# Side-chain swaps in a nanobody against ZapD

ZapD is a bacterial cell division protein that associates with FtsZ. The site modelled here combined a largely hydrophobic patch of helices with neighbouring loops, one of which offered exposed backbone for hydrogen bonding.

Target sequence: MLLYEFPLNETLRTLLRLEHLFGRLGQLAARDTPLDHHFALTTLFEVVEVGARSDLKSDLMKELERHKAQFNSYRGNPAVSEAALDDLIQRLDRAFQALHQMQGKPGAVLASNEMLNGLRSRIAIPGGTCEFDLPAYHAWQQQPCAVRQPQLMSWMDSVAPVAQAVDLLLSLLRKNGVPQMVAAQAGQYQQSLNAARAHQLLRLRIAPELGLIPEISGHRLMVSIRLLRESEGRLKPCRDDASFELCLCA

Starting nanobody: EVQLVESGGGVVQPGRSLRLSCAASGFTVDDYTMHWVRQAPGKGLEWIGNINQVEILAYNPSLKSLVTISRDDSTNTLYLQMNSLRAEDTAIYYCARSMTGYGISLNYLGDIDYWGKGTLVTVSS

Here is the predicted structure of the unmutated complex.
Amino acid sequence: MLLYEFPLNETLRTLLRLEHLFGRLGQLAARDTPLDHHFALTTLFEVVEVGARSDLKSDLMKELERHKAQFNSYRGNPAVSEAALDDLIQRLDRAFQALHQMQGKPGAVLASNEMLNGLRSRIAIPGGTCEFDLPAYHAWQQQPCAVRQPQLMSWMDSVAPVAQAVDLLLSLLRKNGVPQMVAAQAGQYQQSLNAARAHQLLRLRIAPELGLIPEISGHRLMVSIRLLRESEGRLKPCRDDASFELCLCA
Amino acid sequence: EVQLVESGGGVVQPGRSLRLSCAASGFTVDDYTMHWVRQAPGKGLEWIGNINQVEILAYNPSLKSLVTISRDDSTNTLYLQMNSLRAEDTAIYYCARSMTGYGISLNYLGDIDYWGKGTLVTVSS
Repeated sequence: MLLYEFPLNETLRTLLRLEHLFGRLGQLAARDTPLDHHFALTTLFEVVEVGARSDLKSDLMKELERHKAQFNSYRGNPAVSEAALDDLIQRLDRAFQALHQMQGKPGAVLASNEMLNGLRSRIAIPGGTCEFDLPAYHAWQQQPCAVRQPQLMSWMDSVAPVAQAVDLLLSLLRKNGVPQMVAAQAGQYQQSLNAARAHQLLRLRIAPELGLIPEISGHRLMVSIRLLRESEGRLKPCRDDASFELCLCA
Repeated sequence: EVQLVESGGGVVQPGRSLRLSCAASGFTVDDYTMHWVRQAPGKGLEWIGNINQVEILAYNPSLKSLVTISRDDSTNTLYLQMNSLRAEDTAIYYCARSMTGYGISLNYLGDIDYWGKGTLVTVSS
């Protein structure tokens, strides 16, 4: 089954983009060439750019507290295991405290590093990071991986509270929905959403052997899915009926 | 096709321990609340406990000290560990799935949409 995810609000759109960037950052930082680490740094700057939005930190902290309140509501139920509940609430608290203790916006401490500032100001310029423009960065790239990698990990720590919060929040959200099989008629499926339910994420699983690509659109009141098929290098609407798994997470 | 297959039942002496397994197919166990339920001969269904999608555990308060539920997501398997078995624990043990979010339902048996075939546990000397 192929999984497609679609954000139903701007906060979730940001979280999914950050998850994508953190995944890329982790892979590149774990490799050993200067080129891999160059793109790890460009990815880190993308995270900083996304995190520069004025309300990200407060939105993450609000969502962590919302989940904590939900799980605390189970306390006092004689059936519920308090140890498992404590563990989950402690993970939420740790993520909240890490964000709260973070000074300024994510990655703000990086602004005191002149080499990184020089690099960041030039990553959007085609060919802009050549040694004649950035000699200090060139020197850094020539250091052994054993020198570069700990420094890179140290710089990544400046955004780690965001990474931890995003990971925890998305893991909980993905588990807060009920999968159901639905059928697209003539390649179309629409579903009205209850405005009182704050659906945040659409998850769609479809068999890859169908050769179908879902075009998903939606907002808090409605989702619409149009199945496409590639033909002669173009994506065209599928007119056939097909089934897929749909999960709306709140 | 959703399937739940229990195993590990059999005859066991009083005071011993037993671990039951439930192999799930057609879905991922960590996407649902998973239950253990038993039925003693001539009795109704008795809910044992469950584990939800985010690993919150709940147990029948009368059984809470005697049982442990766990889940192995890598093998898509649910487990029931039973300790200090007594003759009254003789029953058919069922694995079950409910279609709820990660909230806790007040009607545990009413939420179940799929049942396993069951495995018989007989506690006798």

Every structure and outcome below came from computation, and none was measured. Residues are numbered sequentially along each chain, not by an antibody scheme.

In the starting model, the nanobody's CDR2 loop lay against ZapD's Phe71 and Leu88 and paired with the backbone of its Ala79 and Ser81. CDR1 formed salt bridges to target Lys175, while CDR3 reached target Phe71, Tyr74 and Val178. Each variant carried two nanobody swaps and was compared with its parent, the best design up to that point.

## Ile56Tyr and Thr100Tyr

With Ile56Tyr and Thr100Tyr, predicted affinity decreased sharply. Ile56 in CDR2 had nestled among ZapD's Phe71, Tyr74 and Leu88, while Thr100 in CDR3 only grazed target Val178. The variant could not be placed reliably. Tyrosine may have been too bulky at either position.

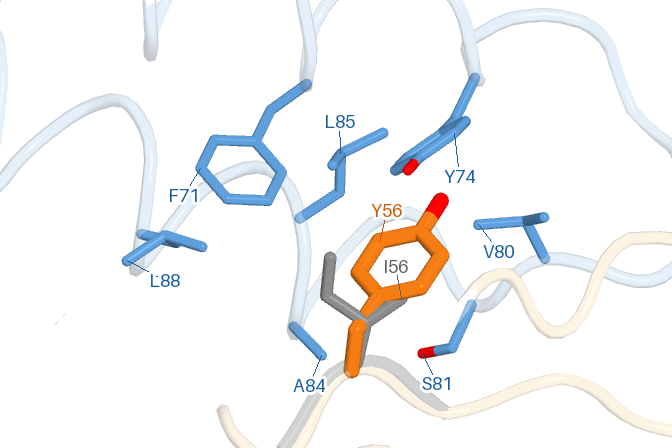
Ile56Tyr laid onto the parent's pose, with the old side chain gray, the new one orange, and ZapD residues including Phe71, Tyr74 and Leu88 blue. Only one of the repeated predictions is pictured each time, with dashes for its possible hydrogen bonds; a bond that most other predictions lack is treated as absent in the text.

## Tyr59Arg and Tyr108Arg

Together, Tyr59Arg and Tyr108Arg were expected to hurt binding greatly. Tyr59 in CDR2 had shared a backbone hydrogen bond with ZapD's Ala79, and Tyr108 in CDR3 had brushed target Asn77 and Ala79. No dependable pose emerged. Arginine can make the same backbone bond, so the lost rings or added positive charges were plausible causes.

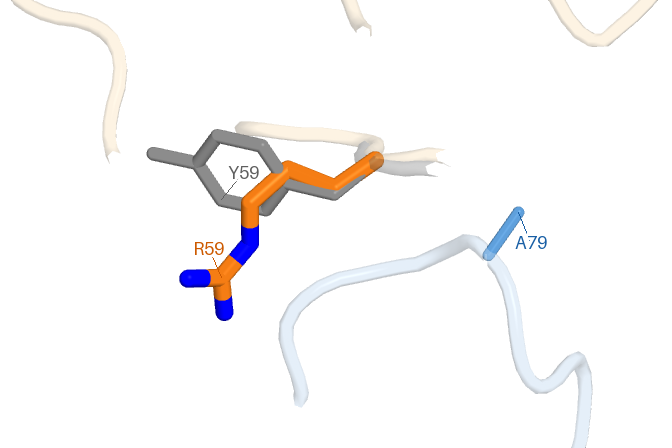
Tyr59Arg beside ZapD's Ala79.

## Gln53Glu and Glu55Tyr

The CDR2 swaps Gln53Glu and Glu55Tyr brought a large decrease in predicted affinity. Gln53 had rested against ZapD's Lys175, and Glu55 had scarcely reached target Ala84. A glutamate near a lysine might look attractive, but the variant had no convincing pose, and the old contacts did not explain why.

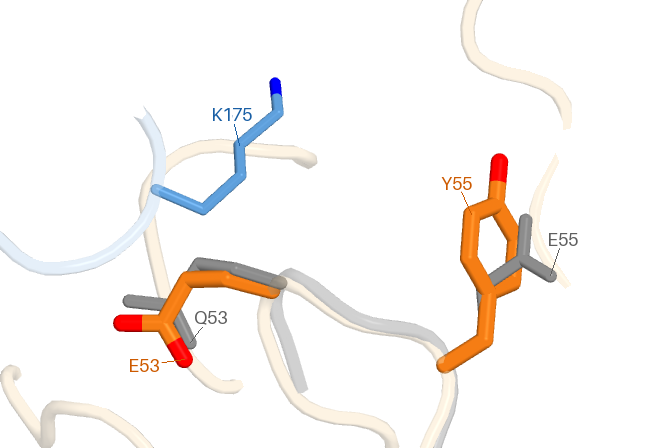
Gln53Glu and Glu55Tyr, shown with ZapD's Lys175.

## Asp30Trp and Gly103Ile

Predicted affinity decreased steeply after Asp30Trp and Gly103Ile. Asp30 in CDR1 had formed a salt bridge with ZapD's Lys175, which tryptophan cannot do. Gly103 in CDR3 had lightly touched target Tyr74, and a branched side chain there may have crowded the loop. The variant's placement was too uncertain to check this.

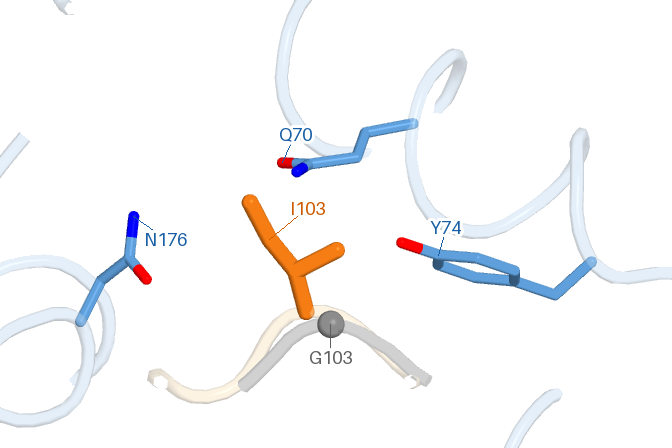
Gly103Ile near ZapD's Gln70, Tyr74 and Asn176.

## Leu57Ser and Thr100Asp

Leu57Ser with Thr100Asp left predicted affinity essentially unchanged, so the starting design remained the parent. Ser57 in CDR2 kept the backbone hydrogen bond to ZapD's Ser81, as might be expected of a contact that uses no side chain. Asp100, like threonine, only skimmed target Val178.

Elsewhere, nanobody Tyr32 gained contact with target Val178, and nanobody Ile56 lost target Tyr74. The binder's Tyr102 traded packing on target Gln70 for a backbone hydrogen bond to target Asn176.

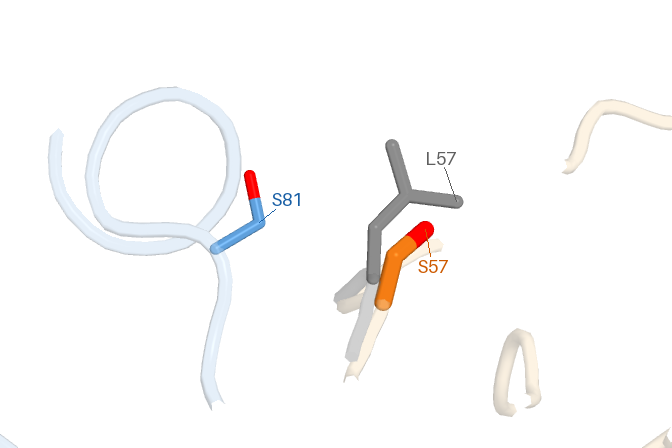
Leu57Ser beside ZapD's Ser81.

## Thr100Val and Ser105Asp

The CDR3 swaps Thr100Val and Ser105Asp increased predicted affinity, and this variant became the parent. Val100 still only grazed ZapD's Val178, and position 105 had no lasting target contact before or after. Nanobody Tyr32 gained target Val178 and nanobody Tyr102 lost target Gln70, but both shifts had also occurred in the previous, neutral variant.

The contacts therefore did not explain the gain. Valine, similar to threonine in shape but nonpolar, may have suited its hydrophobic neighbour, though Asp105 could equally have contributed.

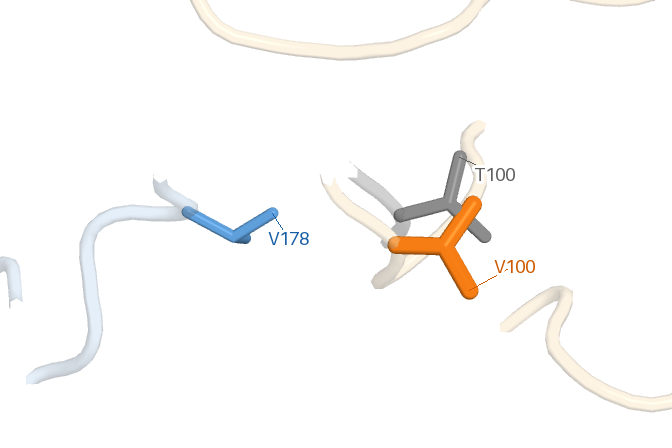
Thr100Val beside ZapD's Val178.

## Tyr32Gln and Val100Trp

Combining Tyr32Gln with Val100Trp was expected to hurt binding severely. Tyr32 in CDR1 had covered ZapD's Val178 and Pro179, a nonpolar surface that probably suited a ring better than an amide. No reliable pose was found. As with the earlier tyrosine, an aromatic side chain at nanobody position 100 may not have fitted.

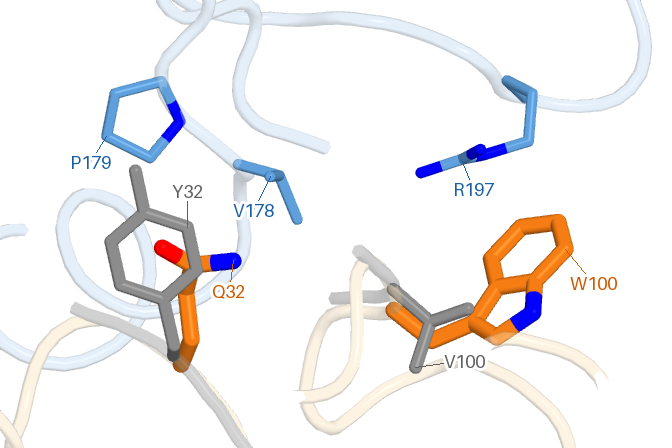
Tyr32Gln and Val100Trp with ZapD's Val178, Pro179 and Arg197.

## Met99Leu and Tyr102Ser

Met99Leu and Tyr102Ser, both in CDR3, greatly decreased predicted affinity. Met99 had leaned on ZapD's Val178. Tyr102 had lain against target Phe71, Lys175 and Asn176 and hydrogen-bonded to the backbone of target Leu172. Serine was probably too short to span these partners, although the variant gave no trustworthy pose and the leucine may have shared the blame.

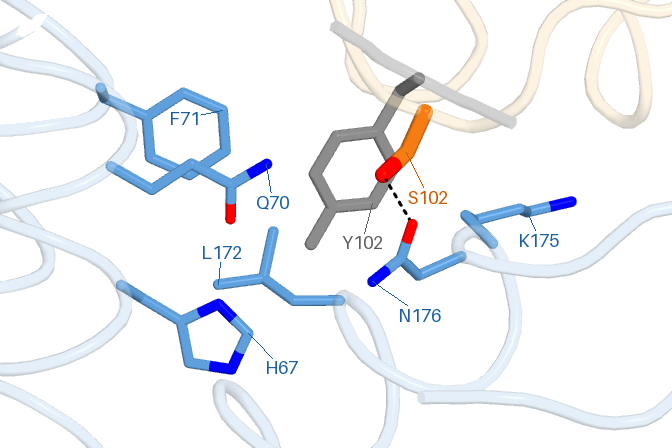
Tyr102Ser among ZapD residues including Phe71, Leu172, Lys175 and Asn176.

## Asp31Met and Ile56Tyr

Pairing Asp31Met with Ile56Tyr caused a steep decrease in predicted affinity. Methionine removed the charge behind the salt bridge from CDR1's Asp31 to ZapD's Lys175, while tyrosine added bulk where Ile56 had met target Phe71 and Leu88. Both variants with Tyr56 lacked a credible pose, which suggested a tight fit there without proving it.

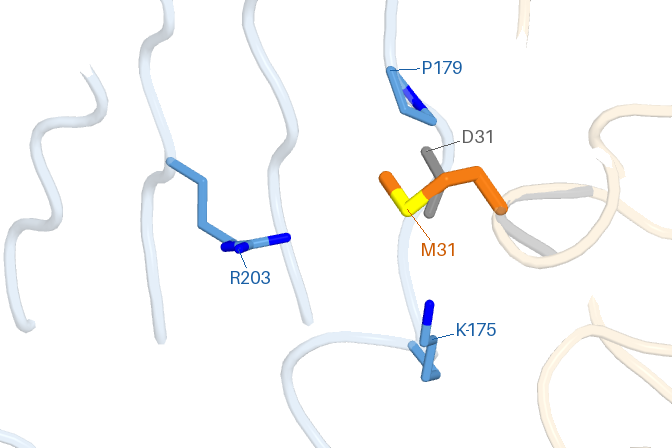
Asp31Met laid onto the parent's pose, with ZapD's Lys175, Pro179 and Arg203.

## Ala58Leu and Gly101Pro

Ala58Leu together with Gly101Pro was expected to help binding, and both were carried into the new parent. In CDR2, Ala58 had contacted only ZapD's Ala79, whereas leucine also reached target Val80. In CDR3, Gly101 had merely brushed target Asn176 and Val178, whereas proline settled against target Gly177, Val178 and Arg197. Nanobody Ile104 also gained contact with that arginine.

Both swaps added nonpolar surface where the side chain had been small or absent, and proline may have stiffened the loop. Their separate contributions remained unknown.

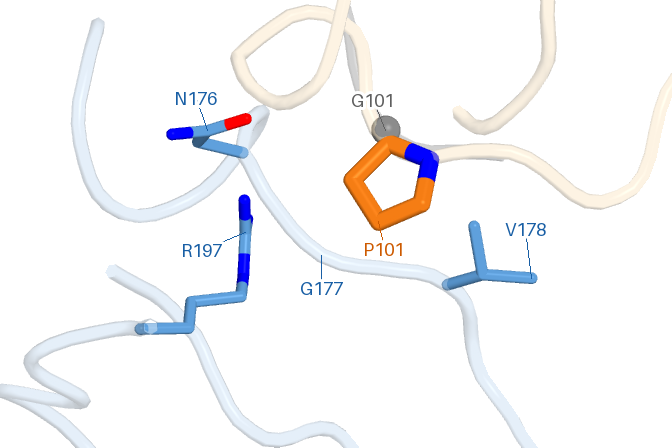
Gly101Pro with ZapD's Asn176, Gly177, Val178 and Arg197.

## Asp30Glu and Leu57Gly

After Asp30Glu and Leu57Gly, predicted affinity decreased sharply. Glu30 kept the negative charge but lost the salt bridge to ZapD's Lys175. Gly57 retained the backbone pairing with target Ser81 and added a hydrogen bond to it. However, nanobody Val54, Ile56 and Pro61 lost their packing against target Leu172, Leu88 and Pro78, respectively. Glycine's flexibility may have loosened CDR2 in a way the earlier serine had not.

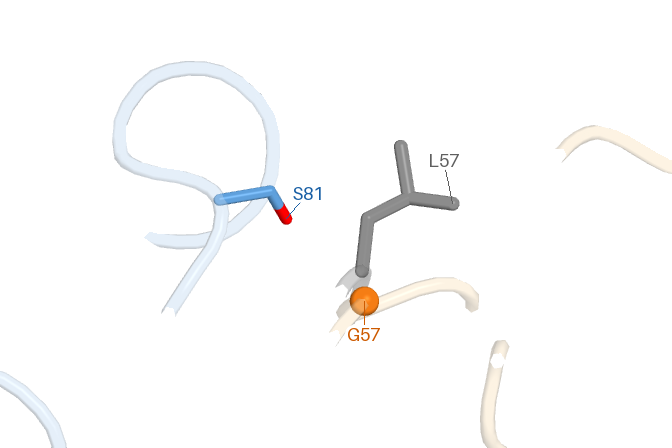
Leu57Gly beside ZapD's Ser81.

## Asp30Glu and Glu55Ala

Asp30Glu with Glu55Ala decreased predicted affinity, though less severely. This time Glu30 kept the salt bridge to ZapD's Lys175 and also lay against it, while Ala55, like the glutamate before it, hardly touched target Ala84. These contacts offered no clear reason for the loss.

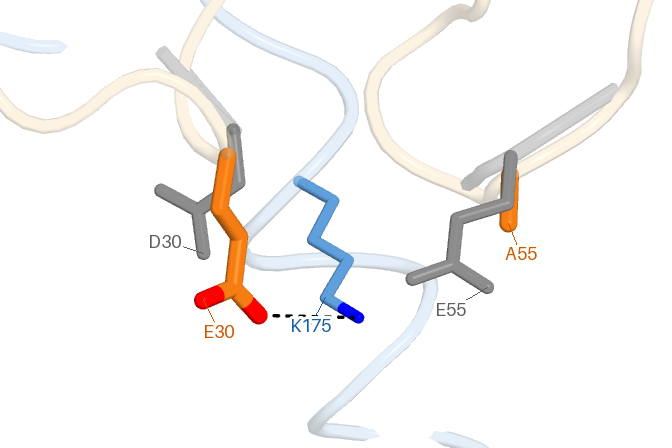
Asp30Glu and Glu55Ala, shown with ZapD's Lys175.

## Asp31Glu and Leu106Ser

The swaps Asp31Glu and Leu106Ser were expected to hurt binding badly. Glu31 stayed against ZapD's Pro179 and gained a salt bridge to target Arg205. In CDR3, Leu106 had rested on target Tyr74 and Asn77, but serine made no persistent contact. The lost packing may have outweighed the new charge pair, since exposed salt bridges often contribute little.

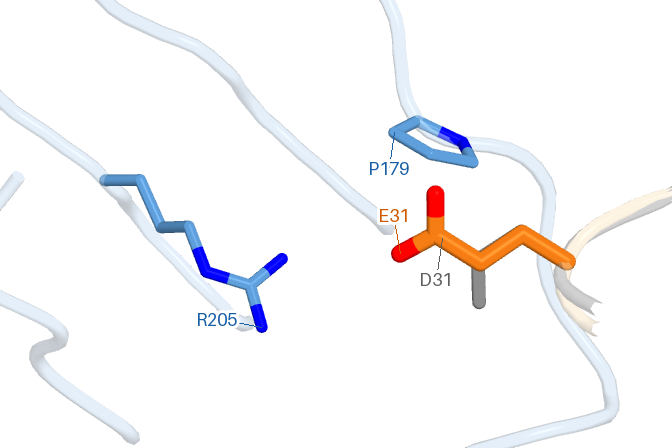
Asp31Glu with ZapD's Pro179 and Arg205.

## Tyr59Glu and Tyr102Trp

Tyr59Glu and Tyr102Trp produced a large decrease in predicted affinity and left no dependable pose. Besides its backbone bond to ZapD's Ala79, Tyr59 had pressed against target Ser81. Tyr102 had combined ring packing with hydrogen bonds to target Tyr74, Leu172 and Asn176. Tryptophan is larger and lacks the hydroxyl, so an aromatic ring alone may not have been enough.

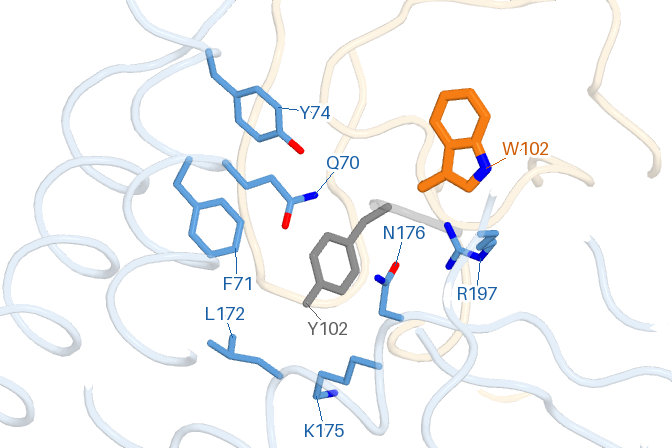
Tyr102Trp laid onto the parent's pose, among ZapD residues including Phe71, Tyr74, Leu172 and Asn176.

## Tyr32Asn and Tyr59Val

With Tyr32Asn and Tyr59Val, predicted affinity decreased greatly. The two tyrosines had lain against ZapD's Val178 and Ser81, respectively, and the variant could not be positioned with confidence. Every replacement of nanobody Tyr59 had accompanied a large loss, suggesting that its ring mattered, though it was never changed alone.

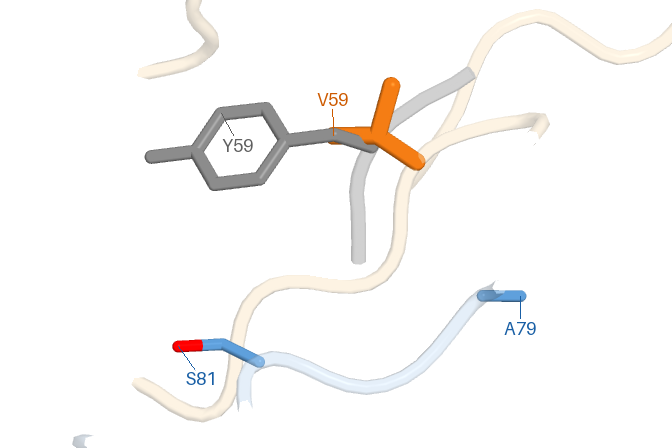
Tyr59Val beside ZapD's Ala79 and Ser81.

## Leu58Ile and Pro101His

Leu58Ile plus Pro101His was expected to hurt binding heavily. Leu58 had covered ZapD's Ala79 and Val80, and Pro101 had fitted against target Gly177, Val178 and Arg197. Isoleucine branches closer to the backbone, while histidine is bulkier than proline and lacks its constraint. Either could have spoiled the fit, but no reliable pose showed how.

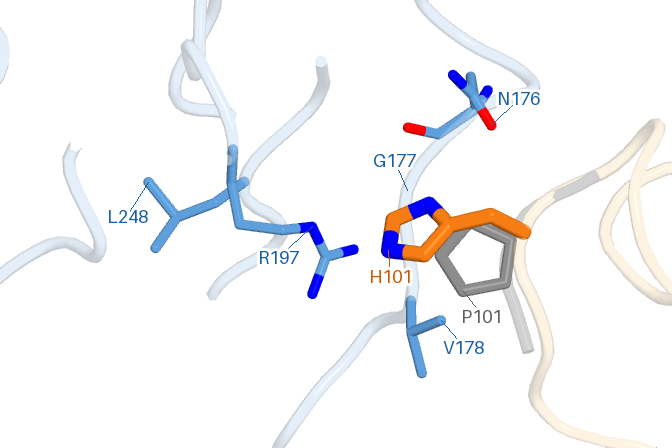
Pro101His near ZapD residues including Gly177, Val178 and Arg197.

## Ala58Leu, Thr100Val, Gly101Pro and Ser105Asp combined

The best design overall carried these four swaps. Its predicted affinity was far higher than the starting nanobody's, and its interface was modelled with moderate confidence.

Final nanobody: EVQLVESGGGVVQPGRSLRLSCAASGFTVDDYTMHWVRQAPGKGLEWIGNINQVEILLYNPSLKSLVTISRDDSTNTLYLQMNSLRAEDTAIYYCARSMVPYGIDLNYLGDIDYWGKGTLVTVSS

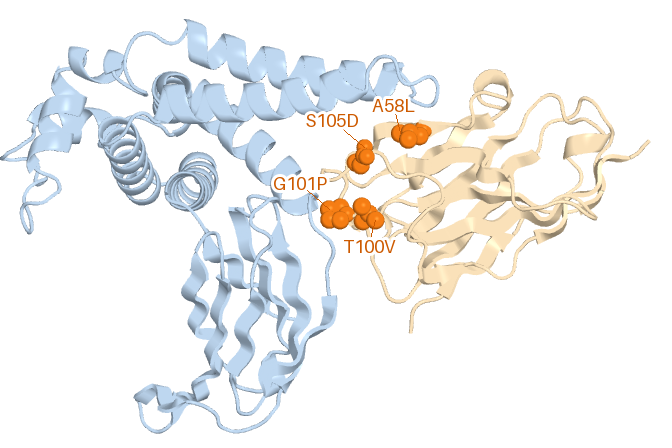
The final complex, with ZapD pale blue, the nanobody pale orange, and side chains that differ from the start as orange spheres.

## What ZapD wanted from a binder

The predictions favored a hydrophobic CDR2, with binder Val54 and Ile56 on ZapD's Phe71 and Leu88, and binder Leu58 over target Ala79 and Val80. Backbone hydrogen bonds from binder positions 57 and 59 held this segment alongside the target loop.

In CDR3, they favored proline at 101, tyrosine at 102 for both packing and hydrogen bonding, and a nonpolar side chain at 106 against target Tyr74. Binder Val100 and Asp105 were favored as a pair, for unclear reasons. In CDR1, the preferred arrangement placed a short acidic side chain at 30 beside target Lys175 and a ring at 32 on target Val178.

The predictions argued against aromatic bulk at binder positions 56 and 100, glycine at 57, lengthening Asp30, and replacing Tyr32, Tyr59 or Tyr102. Because all swaps came in pairs, each single-position preference remained an inference.